Substitutions in an antibody against a DUF6916 protein

The target is a DUF6916 domain-containing protein from Pseudomonadota: MTTELTLDLFSPLVGQPFALDGAPEGPGLELVEATALPAQPAAPRHTPFSLVFRAADATGLAQGMARLHHARLGPVELFLVPVGQDAAGRYFQALFN

The starting antibody Fv, numbered sequentially along its heavy (H:) and light (L:) chains, is: VH: EVQLVESGGGLIQPGGSLRLSCAASGFTFSSRYMSWVRQAPGKGLEWVSVIRLNGETFYADSVKGRFTISRDNSKNTLYLQMNSLRAEDTAVYYCARMLVVFAMEVWGQGTTVTVSS VL: DIQLTQSPSFLSASVGDRVTITCRASQGIENLVAWYQQKPGKAPKLLIYATAILESGVPSRFSGSGSGTEFTLTISSLQPEDFATYYCLHTYSGRTFGLGTKVEIK

The structures and binding effects described here, however plausible, are computed predictions and have not been measured.

What happens when H:V100N and L:Y92D put polar side chains in place of H:Val100, which rests on the target's Val52 and Val83, and L:Tyr92, which lies against its Gln85? Computed binding goes down. The mutant cannot be placed reliably on the target. Lost nonpolar contact is a plausible cause, but the two substitutions cannot be separated here.

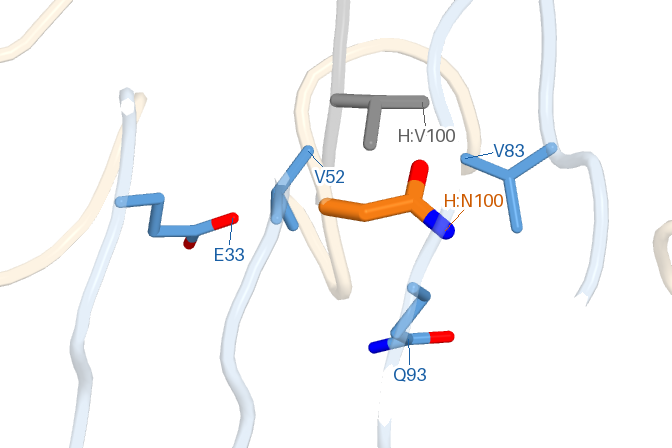
H:V100N is shown with target Glu33, Val52, Val83 and Gln93, the old side chain in gray, the new in orange and the target's residues in blue. Here and below, any dashes link polar atoms that lie close in one sampled model; the text follows the consensus of the predictions, so the two can differ.

Would a larger ring, through L:Y92W, suit the tyrosine's place against target Gln85? This mutant ranks worse than the parent sequence, still the starting antibody. Its position is uncertain, so we can only suspect that tryptophan is too bulky.

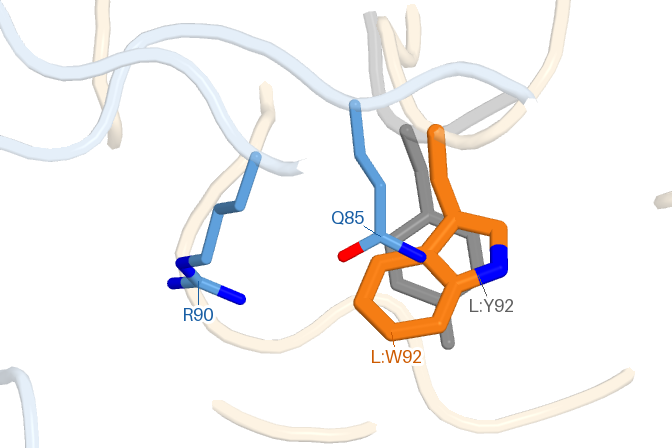
L:Y92W is shown with target Gln85 and Arg90.

In CDR-H1, H:Arg32 forms a salt bridge with target Glu33 and a hydrogen bond with Thr35, while H:Tyr33 grazes target Glu33, Arg54 and Tyr91. What do H:R32Y and H:Y33N do together? The ranking hardly moves, and the parent sequence stays. H:Tyr32 leans on Thr35, H:Asn33 hydrogen-bonds to Glu33, and H:Glu56 gains a salt bridge to Arg54, so the new polar contacts may roughly repay the lost ones.

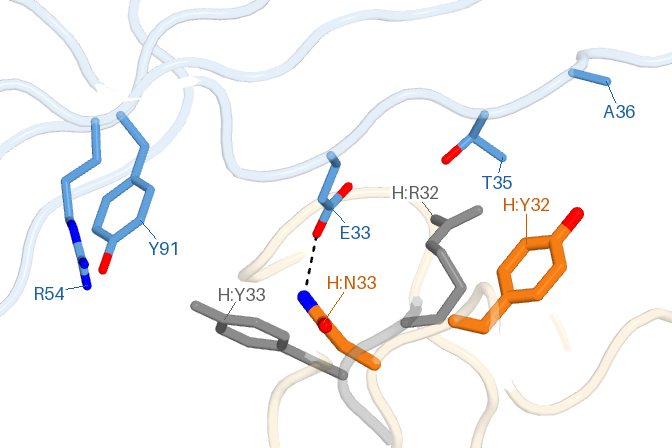
H:R32Y and H:Y33N are shown with target Glu33, Thr35, Arg54 and Tyr91.

L:Leu32 covers target Pro82, Val83 and Gly84, and the framework residue L:Tyr49 touches Val83 and hydrogen-bonds to target Gln93. How does this patch take L:L32N with L:Y49E? The pair is predicted to weaken binding. No dependable arrangement emerges, but an amide and an acid are probably poor partners for proline and valine.

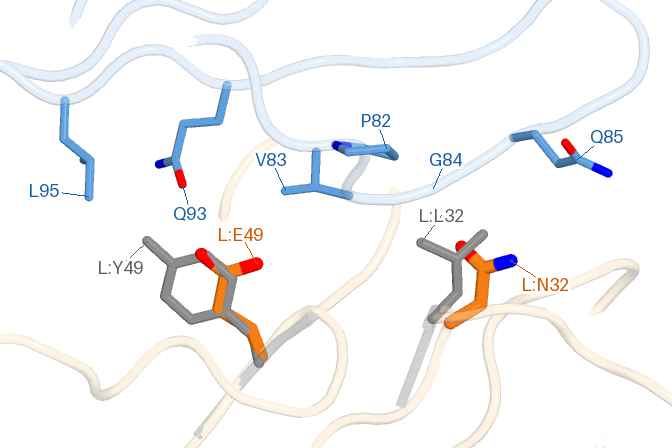
L:L32N and L:Y49E are overlaid on the parent's pose, with target Pro82, Val83, Gly84 and Gln93.

What about L:Y92D alone, trading the ring against target Gln85 for a short acid? It ranks worse. The model cannot settle how this mutant sits, perhaps because aspartate does not replace the surface that the ring supplies.

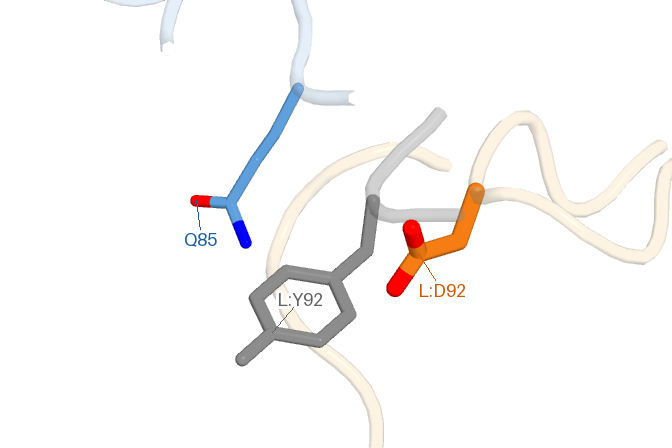
L:Y92D is shown with target Gln85.

Suppose L:Y92E puts a longer acid by target Gln85, while H:R32G removes the side chain holding target Glu33 and Thr35. Which way does computed binding go? It goes down, with no trustworthy geometry to inspect. The missing salt bridge, the missing ring or both could be responsible.

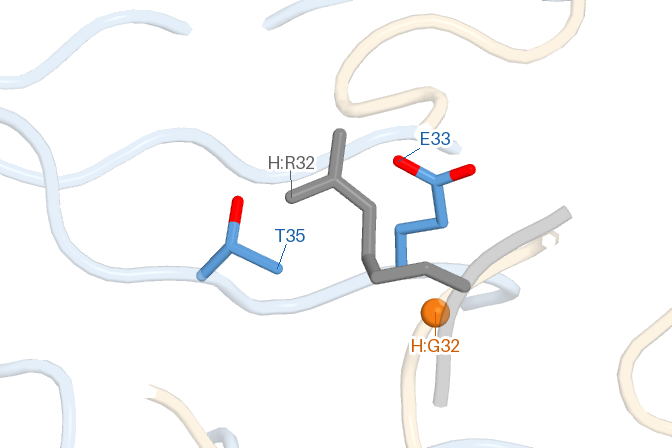
H:R32G is shown with target Glu33 and Thr35.

In CDR-H3, H:Phe102 lies against target Gln85 and Asp86. Can another hydrophobic residue do its job, as in H:F102L? The substitution is predicted to weaken binding. The new contacts are uncertain, though a flat ring may cover this strand better than a smaller, branched side chain.

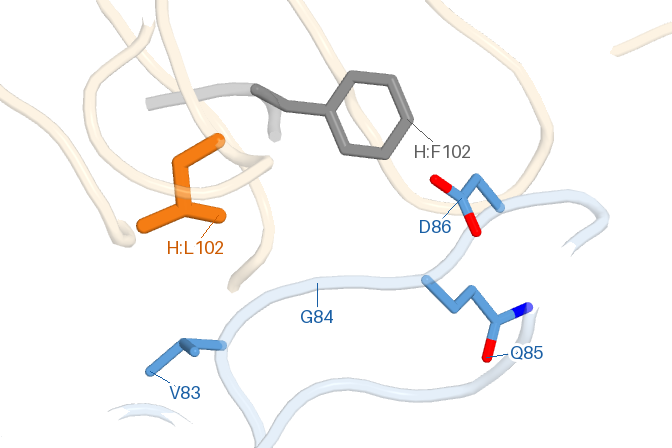
H:F102L is shown with target Val83, Gly84, Gln85 and Asp86.

H:Val101 touches target Tyr91, and L:Glu30 forms a salt bridge with target Arg90. What follows from H:V101D plus L:E30G? The mutant ranks worse and has no well-defined placement. Glycine cannot keep the salt bridge, and aspartate brings charge to a nonpolar contact, so either could carry a cost.

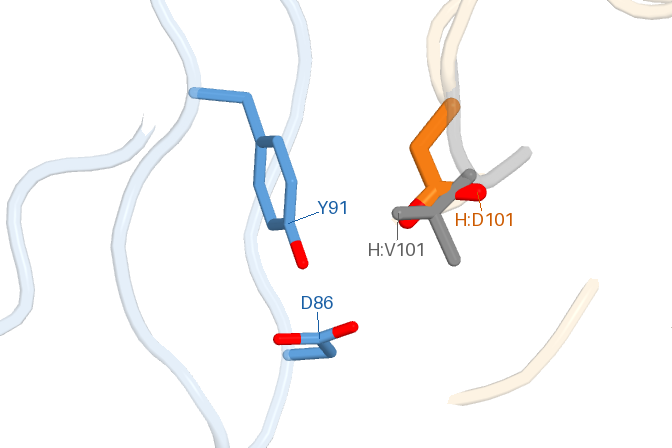
H:V101D is overlaid on the parent's pose, with target Asp86 and Tyr91.

What if L:L32F enlarges the leucine over target Pro82, Val83 and Gly84, while L:Y92D removes the ring beside Gln85? Computed binding goes up, and both substitutions enter the parent sequence. L:Phe32 keeps the leucine's contacts and extends to Gln85, while L:Asp92 has no lasting partner. H:Val100 leaves Val83 for target Tyr91 and Glu33, making a backbone hydrogen bond to the latter. H:Arg32 loses its close fit against target Thr35, as does H:Phe102 against Asp86. Since L:Y92D alone ranks worse, the phenylalanine probably supplies the gain by covering more of the strand.

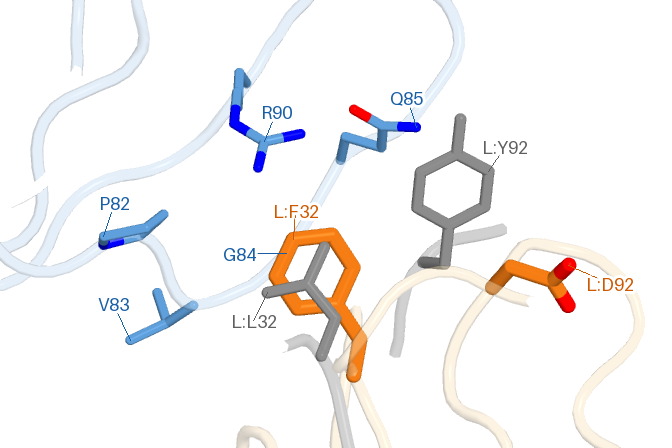
L:L32F and L:Y92D are shown with target Pro82, Val83, Gly84, Gln85 and Arg90.

H:Ala103, in CDR-H3, makes no persistent contact with the target. Does H:A103Q matter? The mutant ranks far better and becomes the parent sequence. The glutamine has no steady partner on the target either, but its neighbors' contacts shift. H:Leu99 meets target Thr35, H:Val100 trades packing against Glu33 for Gln93, and the backbone of H:Val101 hydrogen-bonds to Glu33. Meanwhile H:Arg32 gives up its salt bridge to Glu33 and its hydrogen bond to Thr35. Glutamine may act by reshaping the loop, although the contacts alone do not explain so large a gain.

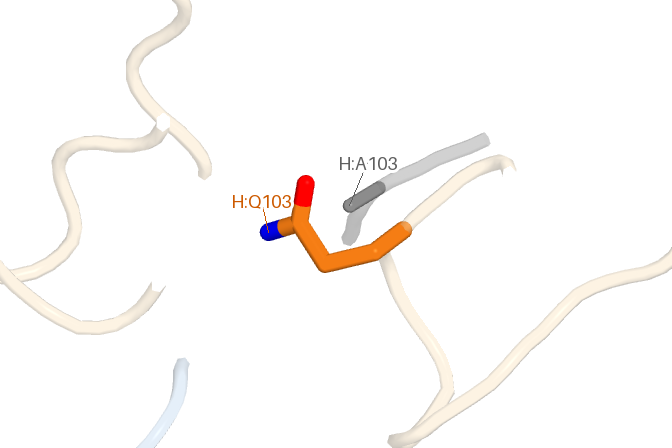
H:A103Q is shown, with no target residue near enough to draw.

In CDR-H2, H:Arg52 now forms a salt bridge with target Asp86 and a hydrogen bond with Tyr91, but sits near the like charge of target Arg54. H:Val100 touches target Val52 and Gln93, its backbone bonded to Glu33. How do H:R52H and H:V100P fare? Computed binding goes down. Histidine only brushes Asp86 and Tyr91. Proline meets Val83 and Gln93 but has no backbone NH to donate, and H:Val101 now touches Glu33 without its hydrogen bond. L:Ser56 also leaves target Pro38. Lost polar bonds in either heavy-chain loop could explain the drop.

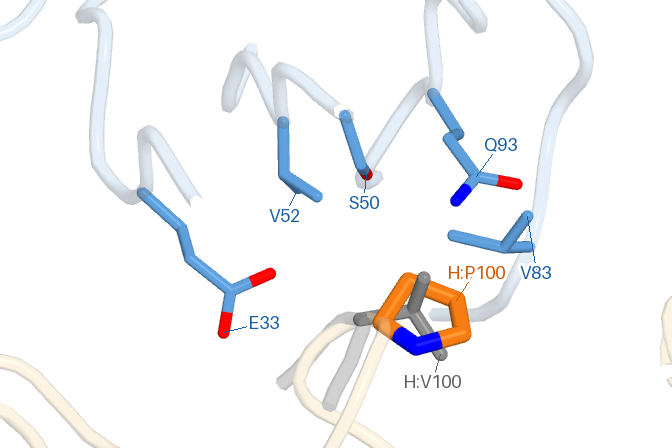
H:V100P is shown with target Glu33, Val52, Val83 and Gln93.

H:Phe102 now rests on target Gly84, Gln85 and Tyr91, with the acidic Asp86 nearby. What does a positive charge, H:F102R, bring? It is predicted to weaken binding greatly. The complex is too uncertain to read, but any attraction to Asp86 seems not to repay the loss of the ring.

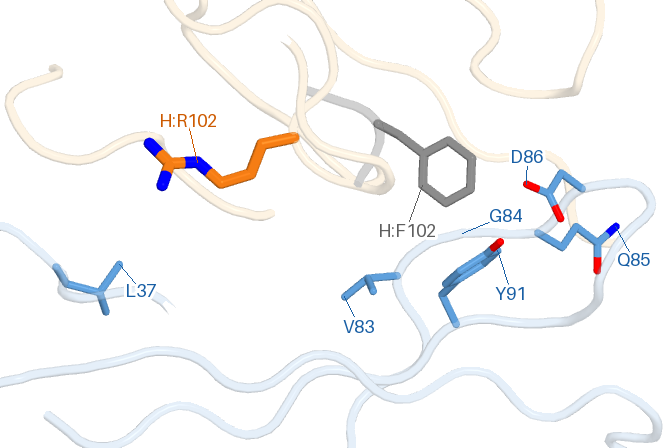
H:F102R is shown with target Gly84, Gln85, Asp86 and Tyr91.

H:Arg32 now simply leans on target Thr35, and H:Val100 sits against target Val52 and Gln93. What comes of H:R32T with H:V100K? This mutant ranks far worse. Threonine makes no lasting contact, and lysine keeps Val52 and the backbone bond to Glu33 but loses Gln93. Farther off, H:Arg52 loses its bond to target Tyr91, L:Phe32 leaves Arg90, and L:Asp92 loses a contact it has acquired with Gln85. A long, charged side chain at a snug site may unsettle the interface, though the threonine could share the blame.

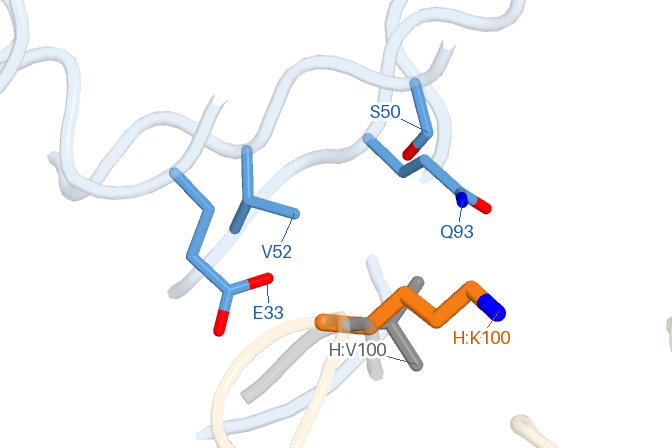
H:V100K is shown with target Glu33, Ser50, Val52 and Gln93.

L:Phe32 spans target Pro82 through Gln85 and reaches Arg90. With H:Gln103 in place, what does the reversion L:F32L do? Computed binding goes down sharply, and the antibody's placement becomes unreliable. This single substitution isolates the ring and supports the inference that its broad cover of the strand drives the earlier gain.

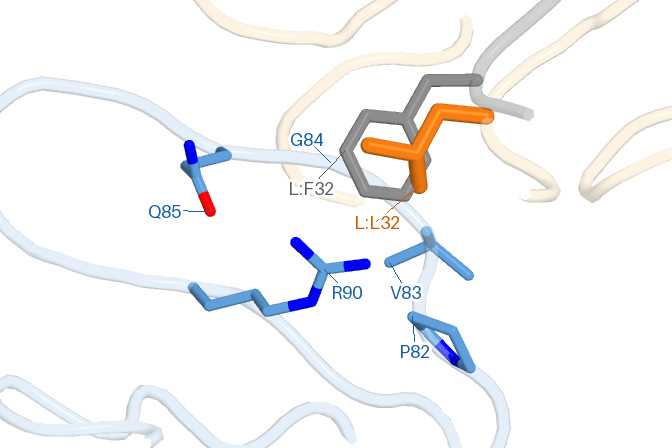
L:F32L is shown with target Pro82, Val83, Gly84, Gln85 and Arg90.

Would rings suit other sites, with H:R52Y replacing the arginine bonded to target Asp86 and Tyr91, and L:T91F replacing a threonine that skims target Val83, Gly84 and Gln85? The pair ranks worse. H:Tyr52 scarcely reaches Asp86, L:Phe91 finds no stable contact, and L:Asp92 slips off Gln85. The mutant appears to surrender a salt bridge without gaining any packing in return.

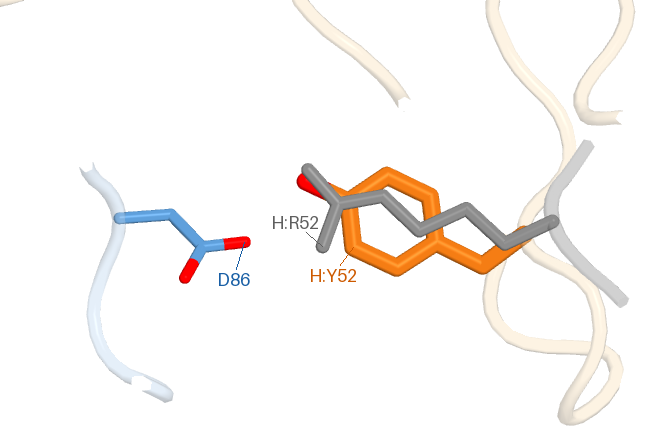
H:R52Y is shown with target Asp86, the parent antibody overlaid on the mutant's pose.

H:R32S shortens the side chain on target Thr35, and H:F102Y adds a hydroxyl to the ring on target Gly84, Gln85 and Tyr91. How does this combination rank? It ranks far worse. Serine holds no steady contact, and tyrosine merely grazes target Asp86. H:Leu99 gains contact with target Glu33, but H:Val100 leaves Gln93, and the hydrogen bonds from H:Val101 to Glu33 and H:Arg52 to Tyr91 disappear. The hydroxyl may push the ring out of its seat, though its effect cannot be separated from the serine's.

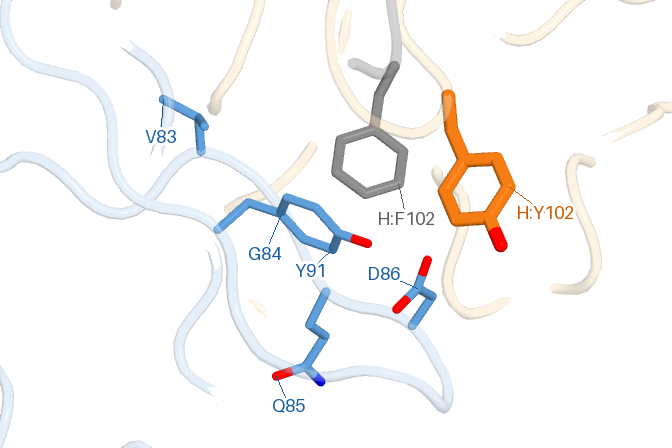
H:F102Y is shown with target Gly84, Gln85, Asp86 and Tyr91.

The best design overall carries H:A103Q, L:L32F and L:Y92D. It ranks far better than the start, and its interface is predicted with moderate confidence. Its sequence is: VH: EVQLVESGGGLIQPGGSLRLSCAASGFTFSSRYMSWVRQAPGKGLEWVSVIRLNGETFYADSVKGRFTISRDNSKNTLYLQMNSLRAEDTAVYYCARMLVVFQMEVWGQGTTVTVSS VL: DIQLTQSPSFLSASVGDRVTITCRASQGIENFVAWYQQKPGKAPKLLIYATAILESGVPSRFSGSGSGTEFTLTISSLQPEDFATYYCLHTDSGRTFGLGTKVEIK

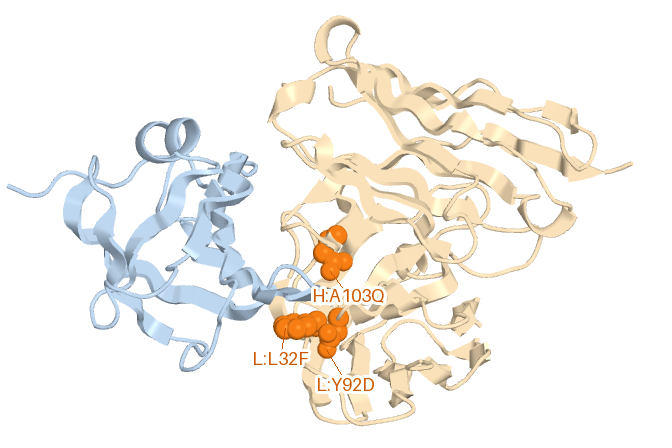
The final complex is shown with the target in pale blue, the antibody in pale orange and the side chains that differ from the start as orange spheres.

So what does this target want from a binder? The predictions favor aromatic cover of its strand from Pro82 to Gln85, with L:Phe32 and H:Phe102 each preferred to leucine. They also favor H:Gln103, apparently for its effect on a loop in which H:Val100 and H:Val101 set compact nonpolar side chains against target Val52 and offer backbone hydrogen bonds to Glu33. Around this core, the best design keeps H:Arg52 paired with target Asp86, L:Glu30 with Arg90, and L:Tyr49 against Val83 and Gln93, although these residues and the two valines are only ever changed in combination. L:Asp92 ends up hydrogen-bonded to target Gln85, but nothing shows that it helps in itself.

The predictions argue against arginine in place of H:Phe102 and, less certainly, against tyrosine there, polar residues or proline in place of the CDR-H3 valines, and giving up the salt bridges to target Asp86 and Arg90. They favor keeping the center of the interface nonpolar, with matching charges around it.